# Reading a nanobody interface on an ATP-cone domain

At the end of a helix, a tyrosine offers a binder two things at once: an aromatic ring to lean on and a backbone to hydrogen-bond with. It belongs to a mostly helical site on our target, an ATP-cone domain-containing protein from Candidatus Saccharibacteria. Every structure and binding outcome described here is a computational prediction, not a measurement.

Target sequence: MNKIVRVIKISNRDQEDFDSKKLQKSIDSACLSINLPKGESRQISNLVVHDVNKWLNNKEVITSRDIRQAAYEKLLIYQPDAAYIYKQYKNII

Starting nanobody (VHH): ELQLVESGGGLVQAGGSLTVSCAASGDISNILLMGWSRQAPGKERELVAEIFPDGGTDYADTVKGRFTISRDNAKNTLYLQMNSLKPEDTAMYYCAAGQLKRRRVRFHWGQGTQVTVSG

Residues are numbered sequentially along each chain, without an antibody numbering scheme. The nanobody's CDR1 and CDR3 loops meet that tyrosine, Tyr78, while CDR2 faces the target's Asn46, Leu47, His50 and Lys54. Framework residues reach the target's Lys38, Glu40 and Gln43.

Each candidate is made from, and compared with, the best design so far, which we call the template.

## R103G

Arg103 in CDR3 only grazes the target's Leu76, Ile77 and Pro80. Replacing it with glycine is predicted to be very harmful, and no reliable pose emerges. Such faint contacts do not explain the loss, though glycine may make the loop too flexible.

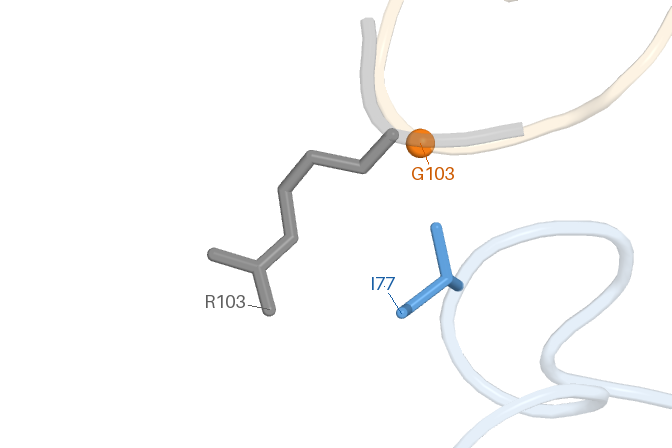
R103G near target Ile77, with the old side chain in gray, the new residue in orange and the target's residues in blue. These views use one predicted model apiece and draw its polar contacts as dashes; the description keeps to bonds found in a majority of the models.

## L33W

This candidate puts tryptophan in place of CDR1's Leu33, which rests against the target's Gln43 and Leu47. The modelled interaction gets much weaker. The nanobody cannot be placed with confidence, perhaps because the double ring is too bulky for the space beside the helix.

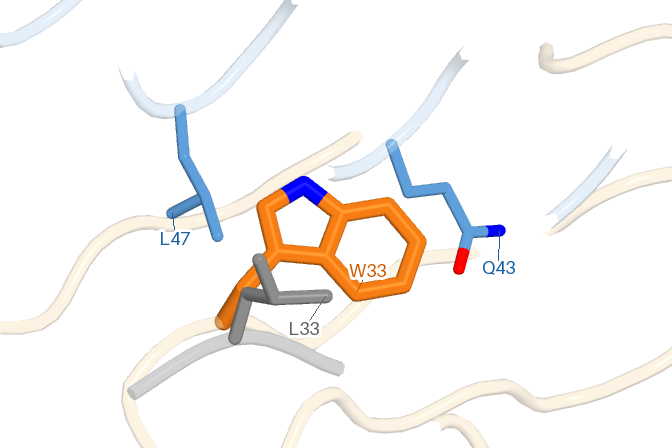
L33W with target Gln43 and Leu47.

## F52S

Phe52 in CDR2 lies across the target's Asn46, Leu47 and His50, and here it becomes serine. The change is predicted to be very harmful, leaving no convincing complex. A small hydroxyl side chain probably cannot cover the stretch of helix that the ring does.

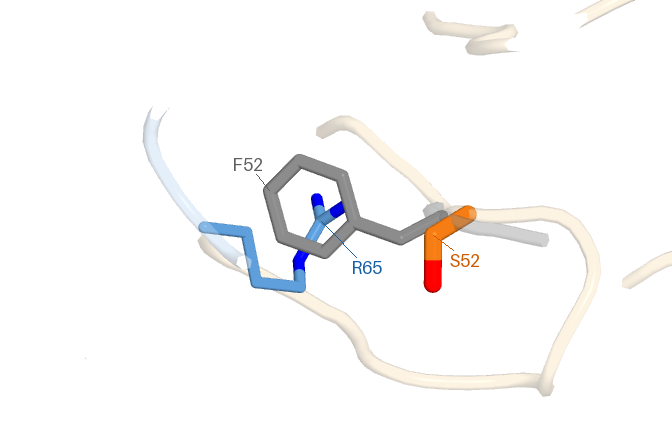
F52S with target Arg65, the old binder overlaid on the new pose.

## E50R

Arginine replaces Glu50, a CDR2 residue that touches and hydrogen-bonds to the target's Asn46. The result is a far weaker modelled interaction with an uncertain pose. Glutamate accepts hydrogen bonds, whereas arginine is a longer, positively charged donor, so it likely cannot meet the asparagine in the same way.

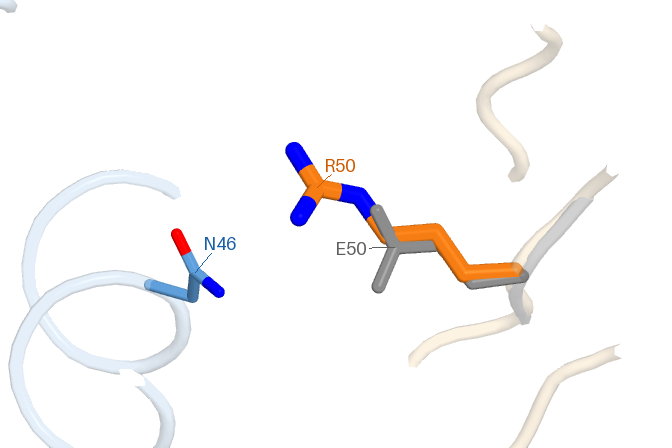
E50R with target Asn46, the old binder overlaid on the new pose.

## D54Q

Asp54 in CDR2 sits against the target's His50, hydrogen-bonds to it, and forms a salt bridge with target Lys54. Glutamine here is predicted to be very harmful. No dependable pose remains, plausibly because the longer, neutral amide gives up the charge pairing.

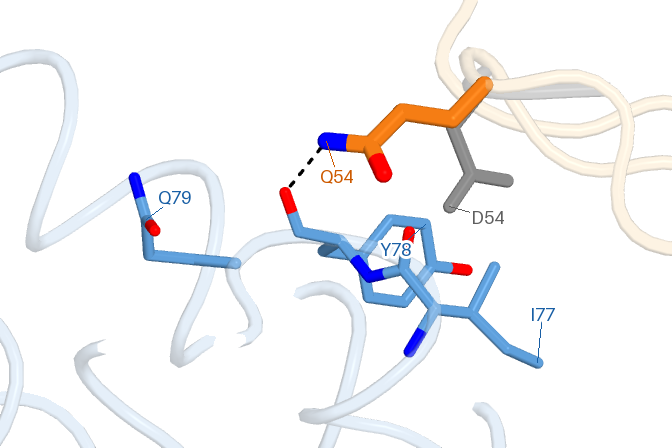
D54Q with target Ile77, Tyr78 and Gln79, the old binder overlaid on the new pose.

## R103E

This change reverses the charge of CDR3's Arg103, which brushes the target's Leu76, Ile77 and Pro80. The modelled interaction weakens sharply, and the binding arrangement becomes unclear. Direct contacts again explain little. Since glycine and glutamate both fare badly, arginine may contribute through its charge or by supporting the loop's shape.

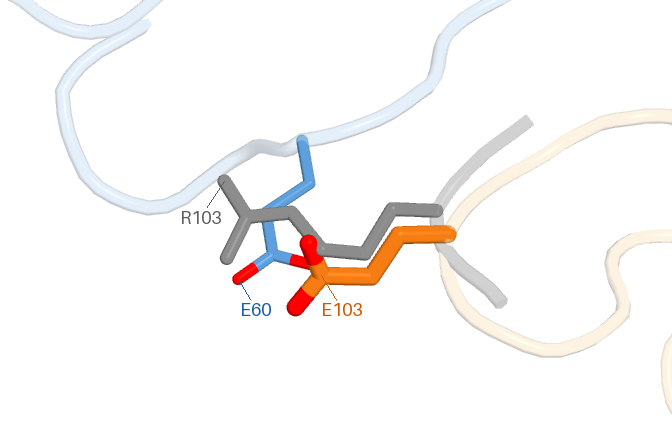
R103E with target Glu60, the old binder overlaid on the new pose.

## D58L

Asp58 in CDR2 scarcely reaches the target's Asn46, and this candidate swaps it for leucine. The modelled interaction gets much stronger, so D58L joins the template.

Leu58 packs against Asn46. Nearby, the binder's Glu50 shifts its packing from Asn46 to target Gln43, while the binder's Leu100 loses touch with target Ile77. Leucine branches much as aspartate does but carries no charge, so it probably sheds water and settles against the helix more easily. Even a polar residue such as asparagine offers a surface to pack on.

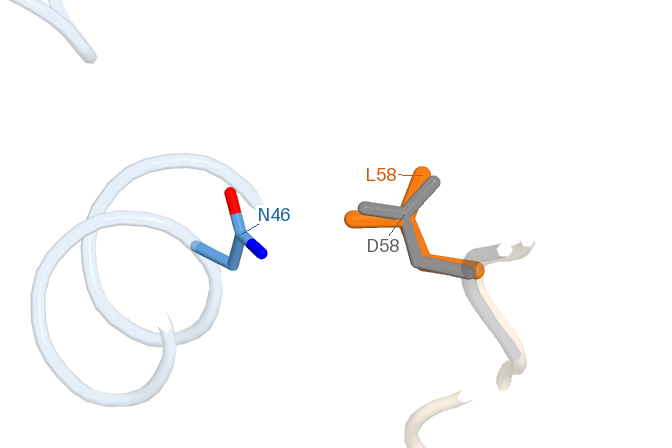
D58L beside target Asn46.

## D54K

In the new template, CDR2's Asp54 packs against the target's His50 and Lys54, keeping its hydrogen bond and salt bridge. Changing it to lysine is predicted to be very harmful. There is no trustworthy pose, and the likely cause is that attraction to Lys54 turns into repulsion.

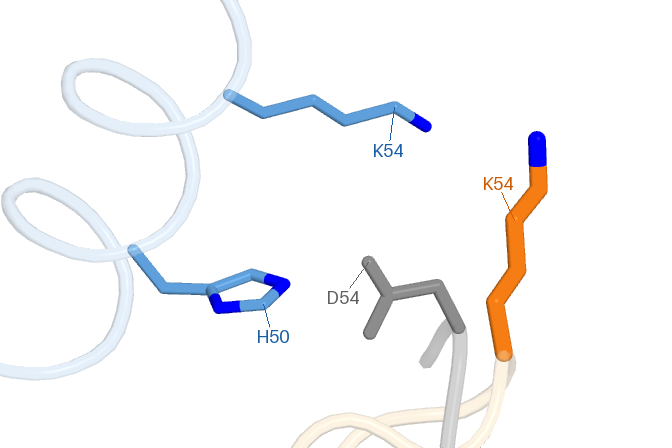
D54K with target His50 and Lys54.

## F52T

Threonine takes the place of CDR2's Phe52, the ring spanning the target's Asn46, Leu47 and His50. The modelled interaction becomes far weaker, with no well-defined complex. Threonine has a methyl group that serine lacks, but that seems a poor substitute for a broad aromatic face.

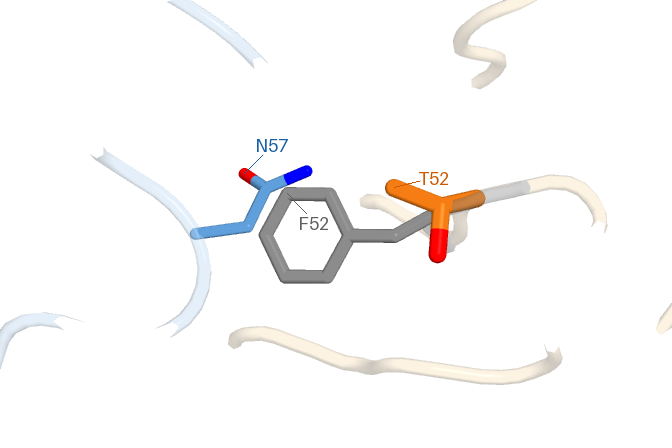
F52T with target Asn57, the old binder overlaid on the new pose.

## F107R

Phe107 in CDR3 nestles among the target's Glu40, Gln43 and Ile44. An arginine at this position is predicted to be very harmful.

Arg107 hydrogen-bonds to the backbone of target Gly39 and touches Gly39 and Gln43, but forms no salt bridge with Glu40. The binder's Leu32 gains contact with target Leu47. However, the binder's own Leu47 and Glu50 come away from Gln43, and its Trp109 loses a hydrogen bond to Glu40. The new contacts apparently cannot repay the lost packing.

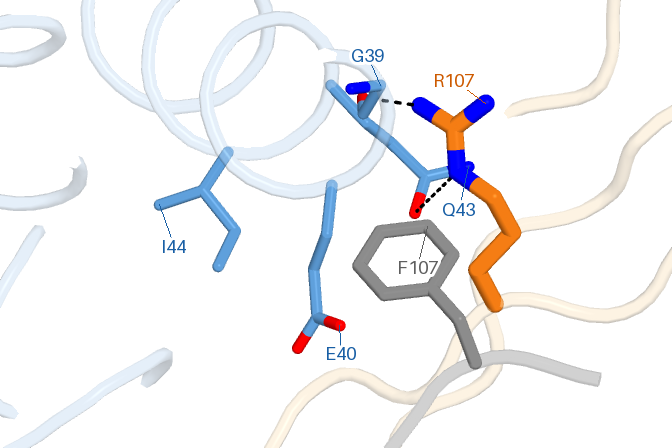
F107R with target Gly39, Glu40, Gln43 and Ile44.

## F52N

Here CDR2's Phe52, which covers the target's Asn46, Leu47 and His50, becomes asparagine. A much weaker modelled interaction follows, and the nanobody's placement is uncertain. The amide is flat like the ring, but presumably too small and polar to do its job.

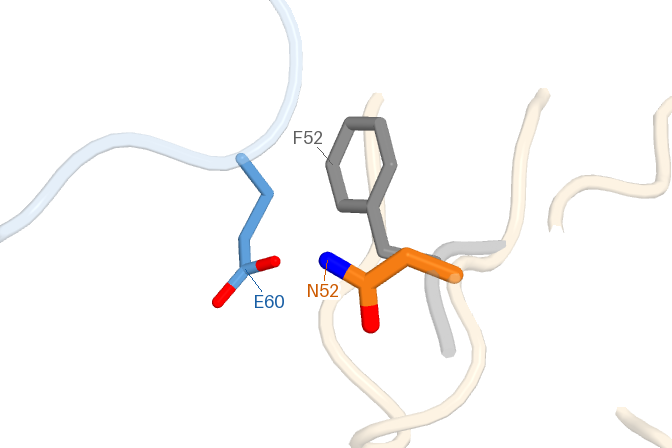
F52N with target Glu60, the old binder overlaid on the new pose.

## F107L

This candidate substitutes leucine for CDR3's Phe107, which contacts the target's Glu40, Gln43 and Ile44. The change is predicted to be very harmful.

Leu107 touches target Gly39, Glu40 and Gln43, leaving Ile44 to the binder's Val105, and the binder's Leu32 picks up target Leu47. As with arginine, framework Leu47 loses Gln43 and framework Trp109 loses its bond to Glu40. Hydrophobicity alone seems insufficient: the ring's size and shape may help seat the neighbouring framework.

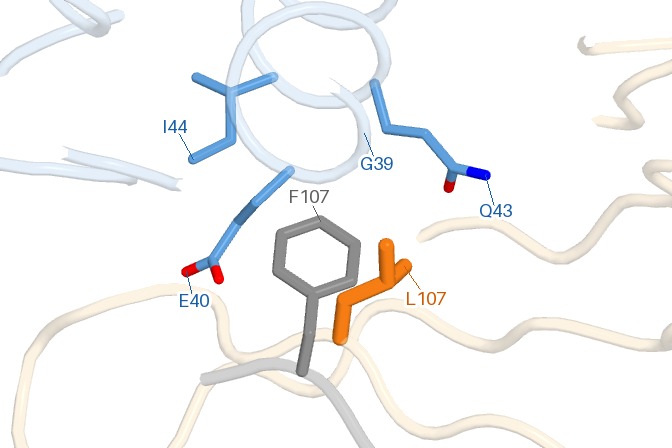
F107L with target Gly39, Glu40, Gln43 and Ile44.

## V105K

Val105 in CDR3 leans on the target's Tyr78, and their backbones share a hydrogen bond. With lysine there, the modelled interaction gets far weaker and no reliable pose is found. Lysine could make the same backbone bond in principle, so the trouble probably lies in bringing a long, charged side chain to a largely nonpolar patch.

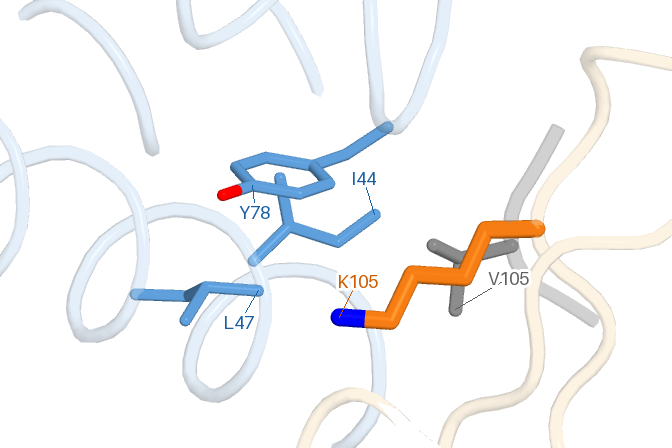
V105K with target Ile44, Leu47 and Tyr78.

## P53S

Pro53 in CDR2, which touches the target's Leu47 in the current template, becomes serine. The change is predicted to be helpful, and the template now carries D58L/P53S.

Ser53 makes no lasting contact with the target, but its surroundings adjust. Target Leu47 gains the binder's Leu32 as a partner and loses Leu33. The binder's Glu50 and Leu100 regain their packing on target Asn46 and Ile77, respectively. The benefit looks indirect: removing proline's backbone constraint may let the loops settle more comfortably.

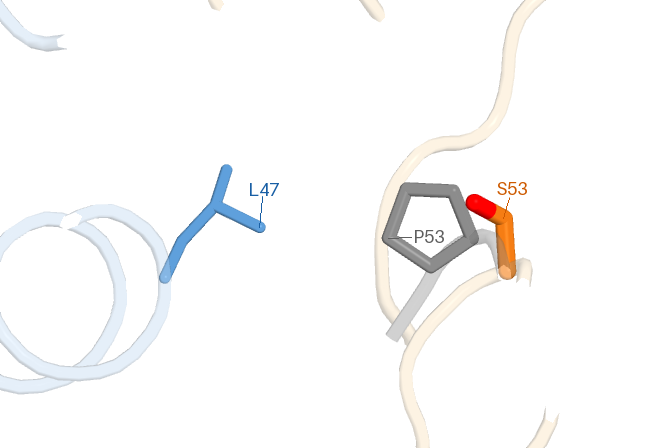
P53S near target Leu47.

## D54E

Glutamate adds a methylene group to CDR2's Asp54, the partner of the target's His50 and Lys54. The modelled interaction gets weaker.

Glu54 keeps the packing and salt bridge with Lys54, but loses His50 and brings its negative charge close to target Asp51. Taken with the glutamine and lysine candidates, this suggests that the position needs both a negative charge and a short reach.

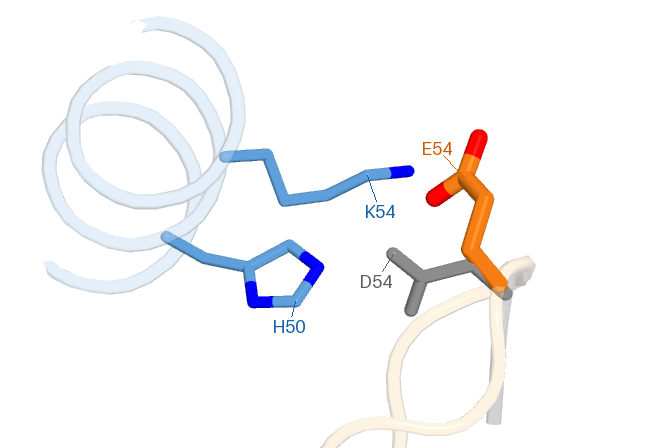
D54E with target His50 and Lys54.

## F52Q

Glutamine replaces the ring of CDR2's Phe52 over the target's Asn46, Leu47 and His50. This is predicted to be very harmful.

Gln52 touches Leu47 and His50 and even hydrogen-bonds to the histidine. It misses Asn46, however, and the binder's Asp54 stops packing against target Lys54. All the polar replacements point to the same inference: broad, nonpolar coverage matters more here than hydrogen bonding.

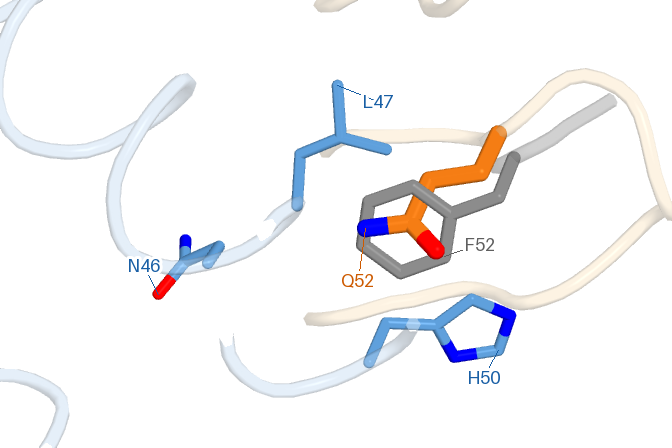
F52Q with target Asn46, Leu47 and His50.

## G56R

Gly56 in CDR2 makes only glancing contact with the target's His50. When it becomes arginine, the modelled interaction weakens.

Arg56 does pack against His50, but the binder's Asp54 loses its packing on target Lys54. The large, positive side chain may disturb that pairing, or the turn may prefer glycine's backbone freedom.

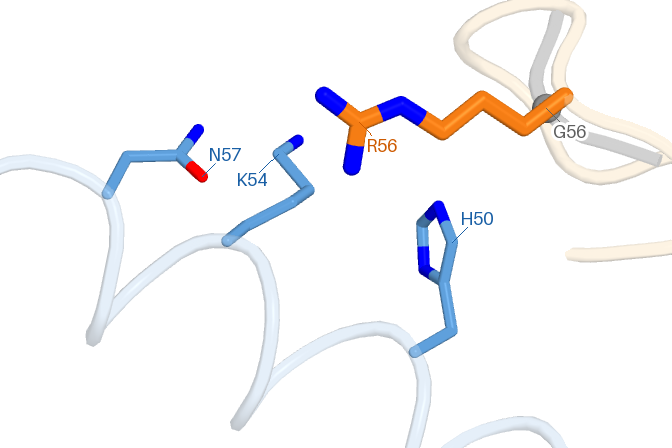
G56R with target His50, Lys54 and Asn57.

## L33D

In this template, CDR1's Leu33 rests on the target's Gln43. Exchanging it for aspartate is predicted to be very harmful.

Asp33 touches target Leu47 instead, and losses spread across the interface. The binder's Glu50 stops packing on target Asn46, its Arg104 loses a salt bridge to target Asp81, and its Trp109 loses the hydrogen bond to target Glu40. Given the tryptophan result, the position seems to need a nonpolar side chain of moderate size.

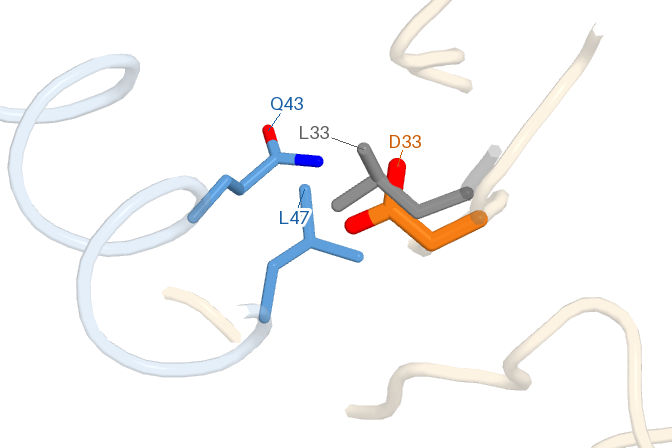
L33D with target Gln43 and Leu47.

## The resulting design

The best design overall is D58L/P53S. Its modelled interaction is much stronger than that of the starting nanobody, and its interface is predicted with confidence.

Final sequence: ELQLVESGGGLVQAGGSLTVSCAASGDISNILLMGWSRQAPGKERELVAEIFSDGGTLYADTVKGRFTISRDNAKNTLYLQMNSLKPEDTAMYYCAAGQLKRRRVRFHWGQGTQVTVSG

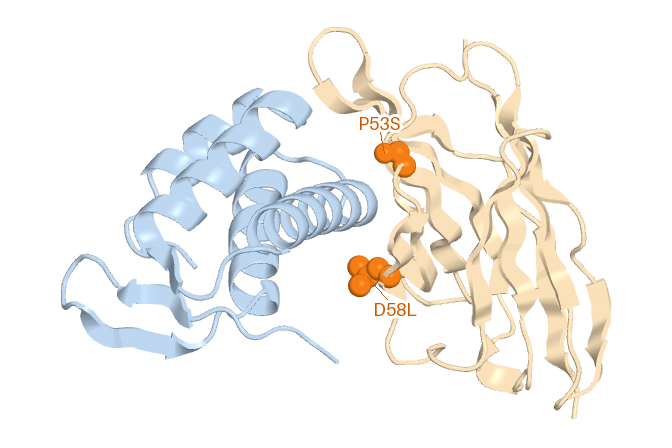
The whole complex, with the target in pale blue, the binder in pale orange and the D58L/P53S side chains as orange spheres.

## What this target wants from a binder

The predictions favor well-fitted nonpolar side chains along the target helix that runs through Gln43, Asn46 and His50. On the binder, that means phenylalanine at 52 and 107 and leucine at 33 and 58, with a compact valine at 105 against target Tyr78.

They also favor precisely placed acids: the binder's Glu50 for target Asn46, and its short Asp54 for target His50 and Lys54. The binder's Glu44, Arg104 and Trp109 add polar links to target Lys38, Asp81 and Glu40, respectively, although no candidate tests them directly. Residues that hardly meet the target count too, with serine preferred at binder position 53, glycine at 56 and arginine at 103.

The changes to avoid, according to these models, are replacing either phenylalanine ring, adding bulk or negative charge at binder position 33, putting lysine at 105, reversing the charge at 50, and altering the charge or length at 54. A new hydrogen bond is not predicted to make up for the packing of a lost ring.